A phenylalanine on one of the target's helices, with a tyrosine right beside it, gives this binding site an aromatic landmark among charged and aliphatic neighbors. The target is a putative ribosomal RNA large subunit methyltransferase H from Thermoplasmata, and the binder is a 74-residue minibinder with three helices. All structures and binding effects here are predicted by computer, not measured in a laboratory.

Target sequence: MLKIVCRGKMKEHFYRNAEEEYRKRIEKFIPIEITERDAAAHHRCTYHIYLDERGEEMDSRSFSHLLKELLLHHKTICFFIGGWEGFTERERERADRILSLSKMTFPYQLCRVVLLEQIYRALTMIKGISYQK

Starting binder: SDDDDKAASDAIAVLVMIALVTGRKEYKDAVKQIRKSAEGDMKKIFKQAVKDAKKYLKEEGIKVPASLDLDDDN

Backbone model:
Amino acid sequence: MLKIVCRGKMKEHFYRNAEEEYRKRIEKFIPIEITERDAAAHHRCTYHIYLDERGEEMDSRSFSHLLKELLLHHKTICFFIGGWEGFTERERERADRILSLSKMTFPYQLCRVVLLEQIYRALTMIKGISYQK
Amino acid sequence: SDDDDKAASDAIAVLVMIALVTGRKEYKDAVKQIRKSAEGDMKKIFKQAVKDAKKYLKEEGIKVPASLDLDDDN
Repeated sequence: MLKIVCRGKMKEHFYRNAEEEYRKRIEKFIPIEITERDAAAHHRCTYHIYLDERGEEMDSRSFSHLLKELLLHHKTICFFIGGWEGFTERERERADRILSLSKMTFPYQLCRVVLLEQIYRALTMIKGISYQK
Repeated sequence: SDDDDKAASDAIAVLVMIALVTGRKEYKDAVKQIRKSAEGDMKKIFKQAVKDAKKYLKEEGIKVPASLDLDDDN
């Protein structure tokens, strides 16, 4: 299963609606949970991905290959999204991987939706099916 | 349902925002594909999604290109 652990809140209805649409699309492939509860010890993750602008930037094809490999070996893949201040160095030390969604800094709410879109896109590539219009 | 239409519109709007911010061809092509294939109510949903994307980019302080310039991006 996938878990998205968010340190902030989704306040705007626009971003909530978009997040819910991509969550529904992902749920067709694999169970996904989105939580604003950030205590990592409570999520039982087998692989920890932290999103940080200083992380490794991946294109969609590279991310699809990574996700495919992780799904073969890990039961619970967790993505951690920090608030506007990001993660401390101690928090970053808990990561198995640190990724960046773009060289440009996205606003927090957009960043959450971009992550879900990238996961959905990766899953369609892994399964060889068309991206839903 | 109306809730499903709004969710679809907002998802398309995010794709438009990603395309405009990143300039990545895969996102531009996805947006163009949706526009070309839109029929009936989907044309209205797409048009609203573009308006929403531009609105939210402006609210985030990101420069917004003119509408329809996604058509000419080769």

Substitutions always refer to the binder. Each variant is built on and compared with the parent sequence, the best design up to that point.

## Met17 and Tyr56

What happens with M17I in helix 1 and Y56Q in helix 3? The pair is predicted to improve binding and becomes the parent sequence. Ile17 keeps methionine's packing against target Phe14 and Leu110 but gives up Tyr15, which binder Val14 and Glu60 now pack against. Gln56 still rests on Phe14, and its amide adds a hydrogen bond to target Glu12. Either substitution could be responsible.

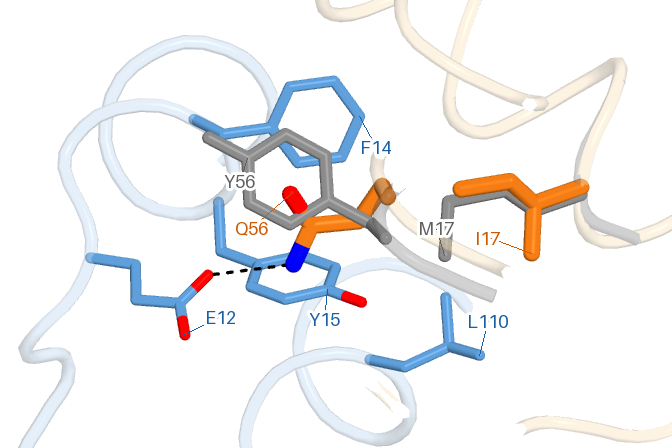
M17I and Y56Q near target Glu12, Phe14, Tyr15 and Leu110, with old side chains gray, new ones orange and target residues blue. Only one of the repeated predictions is pictured each time, with dashes for its possible hydrogen bonds; the text follows the consensus of the predictions, so the two can differ.

## Ile18 and Asp52

How does the binder take I18A in helix 1 and D52A in helix 3? This is predicted to be advantageous, and both are kept. Ile18 packs against target Val114, whereas alanine only grazes it, and position 52 just brushes target Phe14 either way. Binder Thr22 and Arg24 gain contacts with target Ser102 and Met58, while Tyr27 loses its hydrogen bond to target Gln118. A smaller side chain may let the helix settle differently.

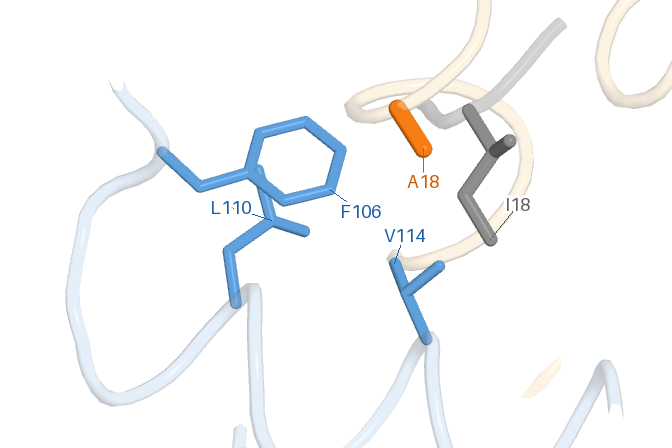
I18A beside target Phe106, Leu110 and Val114.

## Ala11 and Ile34

What about A11I in helix 1 with I34Y in helix 2? The prediction is strongly impaired binding. Ala11 nestles against target Glu21 and Tyr22, with a backbone hydrogen bond to the tyrosine. The branched isoleucine loses Tyr22 and leans on target Ala18 and Glu21. Tyr34, meanwhile, gives up isoleucine's packing on target Tyr131.

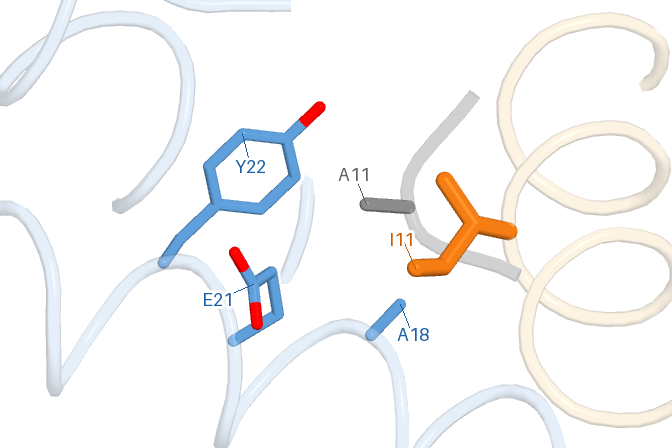
A11I beside target Ala18, Glu21 and Tyr22.

## Ala18 and Val21

What do A18R and V21P do in helix 1? They are predicted to destabilize the complex severely, and no reliable binding arrangement emerges. In the parent sequence, both positions lie beside hydrophobic target residues, including Phe106 and Met104. A long charged arginine plausibly fits badly there, and proline tends to disrupt helices.

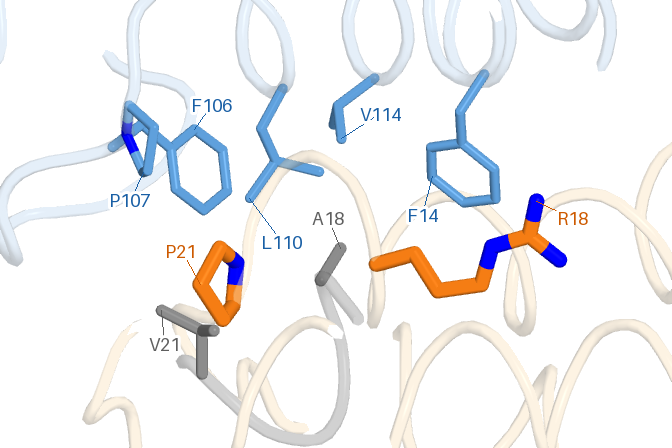
A18R and V21P laid onto the earlier design's pose, near target Phe14, Phe106, Leu110 and Val114.

## Val14 and Ile34

Is there room for V14L in helix 1 and I34M in helix 2? The combination is predicted to be highly damaging, with no trustworthy model of the complex. Binder Val14 sits among target Phe14, Tyr15, Ala18 and Val113, where a longer leucine may not fit. Replacing Ile34, which packs on target Tyr131, could also contribute.

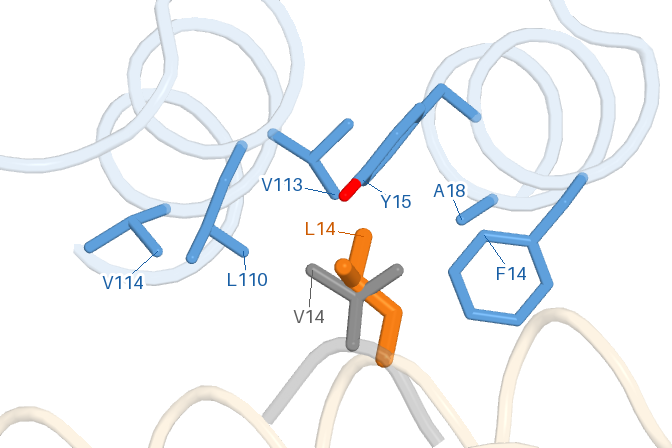
V14L among target Phe14, Tyr15, Ala18 and Val113.

## Glu26 and Glu60

What follows from E26V in helix 2 and E60S in helix 3? Together they are predicted to impair binding. Glu26 lies against target Asp59 and Ser60, but valine reaches only the serine. Glu60 packs on and hydrogen-bonds to target Tyr15, and the short Ser60 of the variant makes no lasting contact. Both substitutions sacrifice reach.

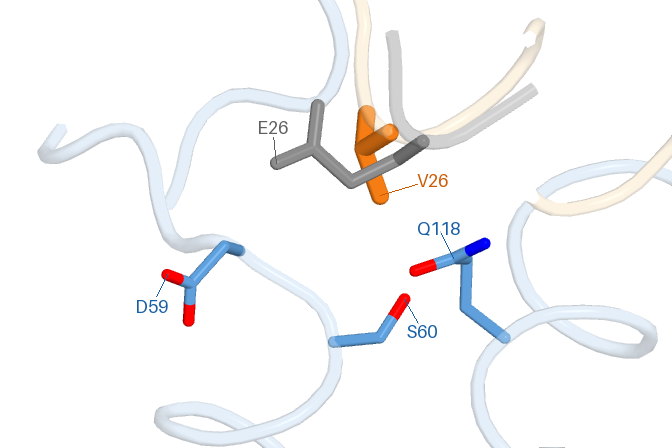
E26V near target Asp59, Ser60 and Gln118.

## Ala30 and Glu60

How do A30R in helix 2 and E60A in helix 3 fare? A large loss of binding is predicted. Where Ala30 only skims the surface, arginine forms a salt bridge with target Glu117 and packs on Tyr131, but also brings its positive charge close to target Arg121. Ala60 loses the hold on target Tyr15. That loss, the repulsion or both may outweigh the salt bridge.

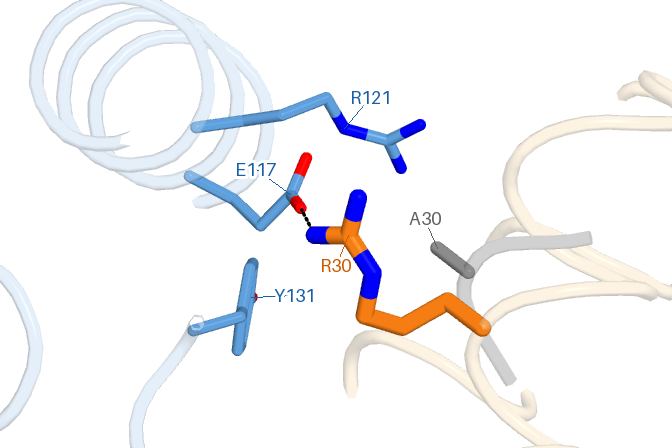
A30R near target Glu117, Arg121 and Tyr131.

## Ile12 and Gln56

What comes of I12Y in helix 1 and Q56F in helix 3? These aromatics are predicted to destabilize the complex greatly. Position 12 hardly meets target Tyr22 before or after. Phenylalanine cannot make Gln56's hydrogen bond to target Glu12, and it packs on Tyr15 instead of Phe14. Binder Glu60 loses its contacts with Tyr15, perhaps displaced by the ring.

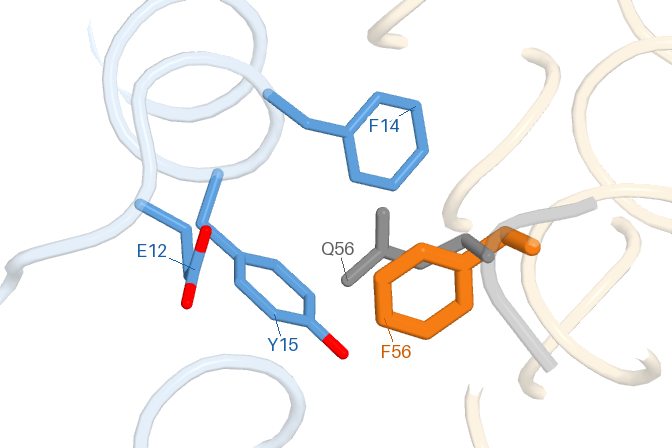
Q56F near target Glu12, Phe14 and Tyr15.

## Leu57 and Glu59

What is the effect of L57M and E59K in helix 3? Binding is predicted to improve, and this variant becomes the parent sequence. Neither leucine nor methionine at 57 engages the target. Glu59 makes no steady contact either, but lysine forms a salt bridge with target Glu12. The charge reversal is the likelier cause, though it is not tested alone.

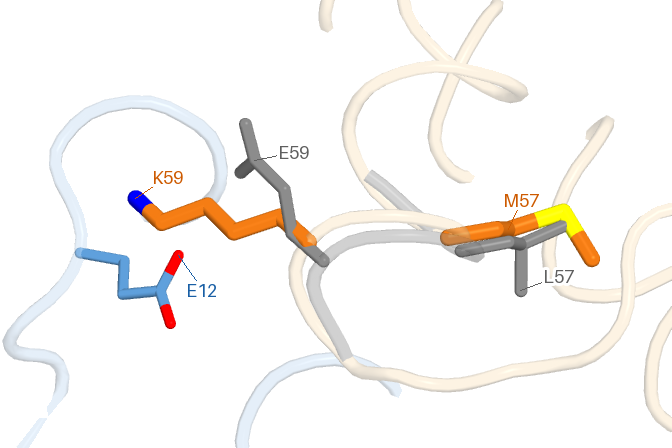
E59K and L57M, with target Glu12.

## Ala11 and Glu39

How does A11I behave alongside the loop substitution E39K? The pair is predicted to be damaging. Position 39 stays clear of the target with either charge. Ile11 packs on target Ala18, Glu21 and Tyr22 but loses the backbone hydrogen bond. Binder Ala7, Asp10 and Leu15 shed contacts while Val21 gains some, suggesting that helix 1 is reseated.

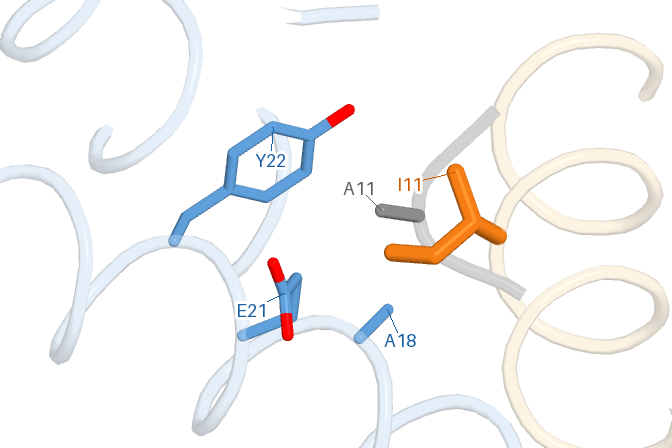
A11I with target Ala18, Glu21 and Tyr22.

## Ala11 and Ile34 on the current parent sequence

What do A11I and I34Y do with Met57 and Lys59 in place? They are again predicted to impair binding sharply. Ile11 lets go of target Tyr22, and Tyr34 trades packing on target Tyr131 for a glancing touch on Lys133.

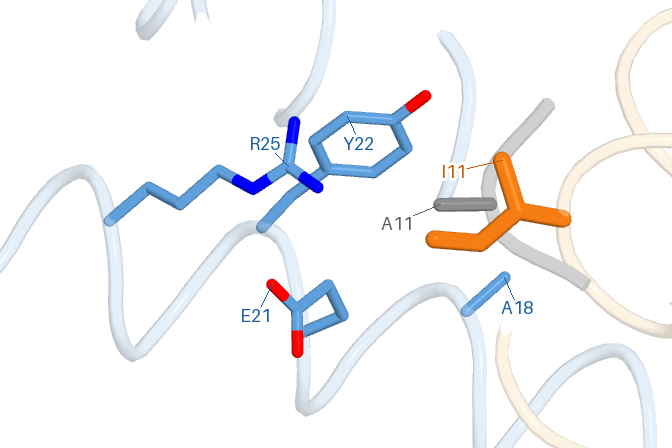
A11I near target Ala18, Glu21, Tyr22 and Arg25.

## Ala11 and Ser67

And A11I with the loop substitution S67D? The complex is predicted to be much less stable, and the binder shifts on the target. Position 67 makes no steady contact as serine or aspartate. Ile11 again lacks the backbone hydrogen bond to target Tyr22, and binder Leu15 comes away from target Glu117.

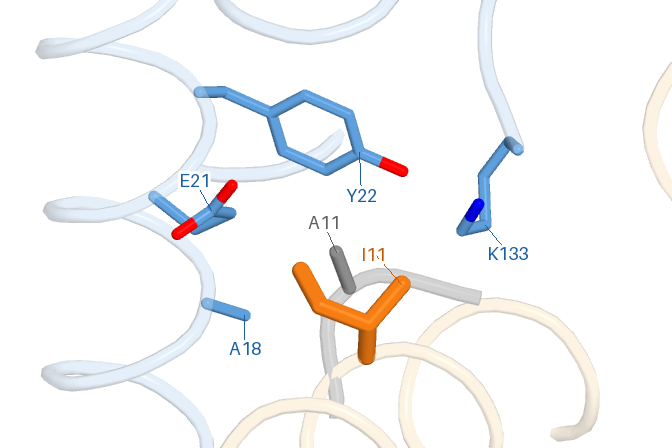
A11I with target Ala18, Glu21, Tyr22 and Lys133.

## Ile17 and Glu26

Where do I17L in helix 1 and E26K in helix 2 lead? They are predicted to be very damaging. Leucine keeps target Leu110 but swaps Phe14 for Tyr15. In this parent sequence, Glu26 hydrogen-bonds to the side chain and backbone of target Ser60. Lysine, which cannot accept hydrogen bonds as a carboxylate does, turns to the backbone of target Met58, where binder Arg24 loses its own bond.

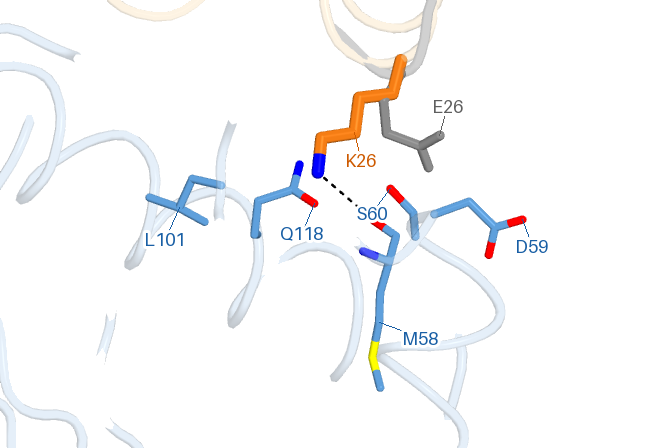
E26K near target Met58, Asp59 and Ser60.

## Ala11 and Ala30

What if A11I is paired with A30G in helix 2? This variant is predicted to impair binding. Glycine removes a faint contact with target Glu117 and Arg121 and generally makes helices less stable. Ile11 forfeits the backbone hydrogen bond to target Tyr22, while binder Asp10 loses its packing on target Phe14 and Ala18.

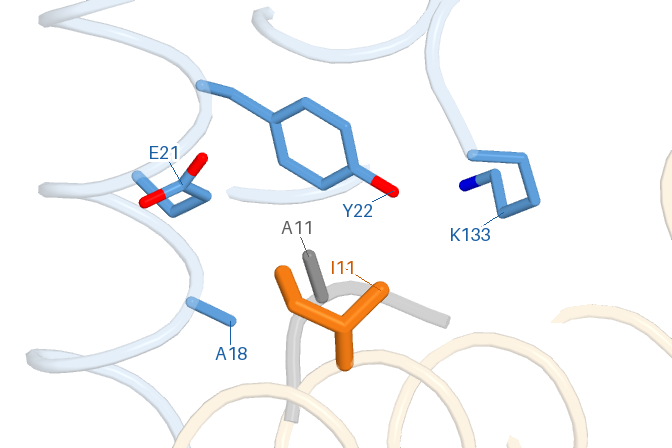
A11I alongside target Ala18, Glu21 and Tyr22.

## Ala11 and Lys25

How does A11I fare with K25Q in helix 2? Predicted binding falls steeply. Neither lysine nor glutamine at 25 holds the target. Ile11 adds packing on target Ala18, but the Tyr22 hydrogen bond disappears, as does binder Leu15's contact with target Glu117.

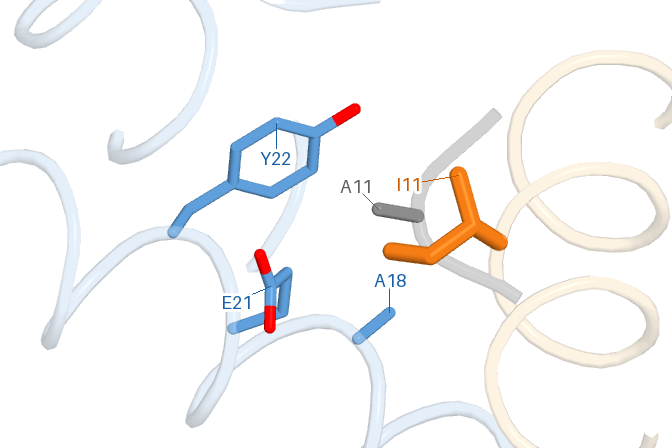
A11I next to target Ala18, Glu21 and Tyr22.

## Ala11 and Lys63

What results from A11I with the loop substitution K63P? It is predicted to destabilize the complex substantially. Position 63 has no steady target contact before or after, and Ile11 again loses the hydrogen bond to target Tyr22. A11I never appears alone, but its poor showing with so many partners suggests that isoleucine is too bulky here.

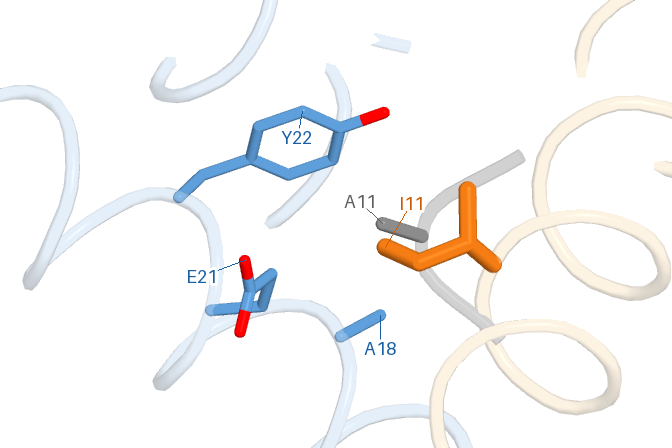
A11I facing target Ala18, Glu21 and Tyr22.

## Gln33 and Ile34

What do Q33E and I34Y bring to helix 2? They are predicted to impair binding. Glu33 turns glutamine's hydrogen bond with target Arg121 into a salt bridge. Tyr34 keeps the packing on target Tyr131, reaches Gln132, and hydrogen-bonds to Arg25 and Tyr131. These contacts look favorable and do not explain the outcome.

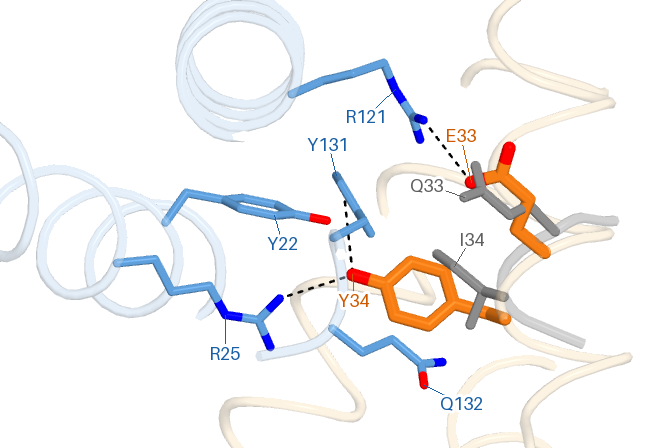
I34Y and Q33E near target Arg25, Arg121, Tyr131 and Gln132.

## Gln56 and Lys59

What happens when Q56Y and K59E restore the starting residues in helix 3? The reversal is predicted to be strongly damaging. Like glutamine, Tyr56 contacts target Glu12, Phe14 and Tyr15, and it adds a hydrogen bond to Tyr15 as binder Glu60 loses its own. Glu59 gives up the salt bridge to Glu12, a plausible cost. Farther off, binder Glu26 loses its hydrogen bonds to target Ser60.

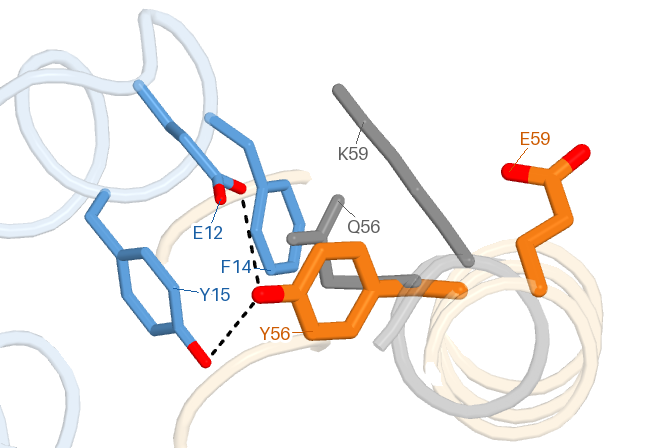
Q56Y and K59E near target Glu12, Phe14 and Tyr15.

## Ile34 and Ala52

What about I34L in helix 2 with A52F in helix 3? Binding is predicted to suffer greatly. Leu34 keeps target Tyr131 and adds Lys133, and Phe52 packs on target Phe14, which alanine only brushes. Binder Thr22 loses target Ser102, and Glu26 sits near the like charge of target Asp59. The added bulk may nudge the binder, but the contacts give no clear cause.

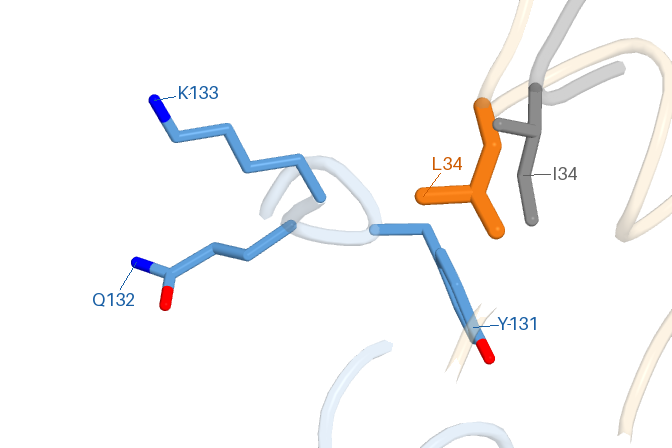
I34L near target Tyr131, Gln132 and Lys133.

## The resulting design

The best design is the variant that introduces L57M and E59K, on top of M17I, Y56Q, I18A and D52A. It is predicted to bind far better than the starting binder, with a confidently modelled interface.

Final binder: SDDDDKAASDAIAVLVIAALVTGRKEYKDAVKQIRKSAEGDMKKIFKQAVKAAKKQMKKEGIKVPASLDLDDDN

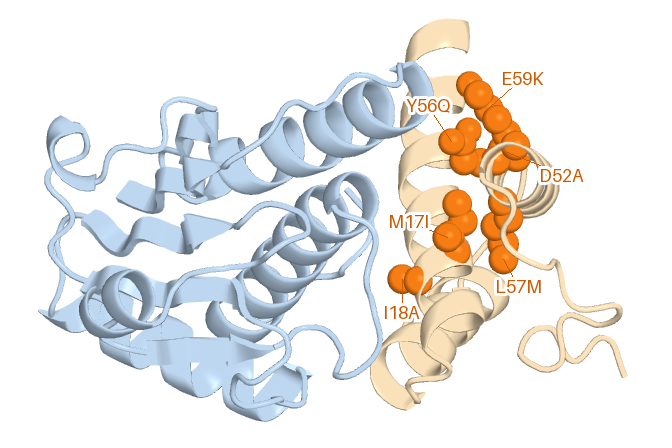
The final complex, with the target pale blue, the binder pale orange and side chains that differ from the start as orange spheres.

## What this target wants

The predictions favor compact, nonpolar side chains along binder helix 1: Ala11 against target Glu21 and Tyr22, Val14 among target Phe14, Tyr15, Ala18 and Val113, Ile17 on target Phe14 and Leu110, and alanine at 18. In helix 2, Ile34 on target Tyr131 is preferred over the replacements tried.

Around this core, they favor polar side chains with reach. Binder Gln56 and Lys59 pair with target Glu12, binder Glu60 with target Tyr15, and binder Glu26 with target Ser60.

They disfavor extra bulk at binder positions 11 and 14, arginine at 18 with proline at 21, aromatics at 56, glutamate at 59, and replacing Glu26 or Glu60. Because substitutions come in pairs, each preference is an inference. Extra contacts alone are a poor guide, since several variants gain them and are still predicted to bind worse.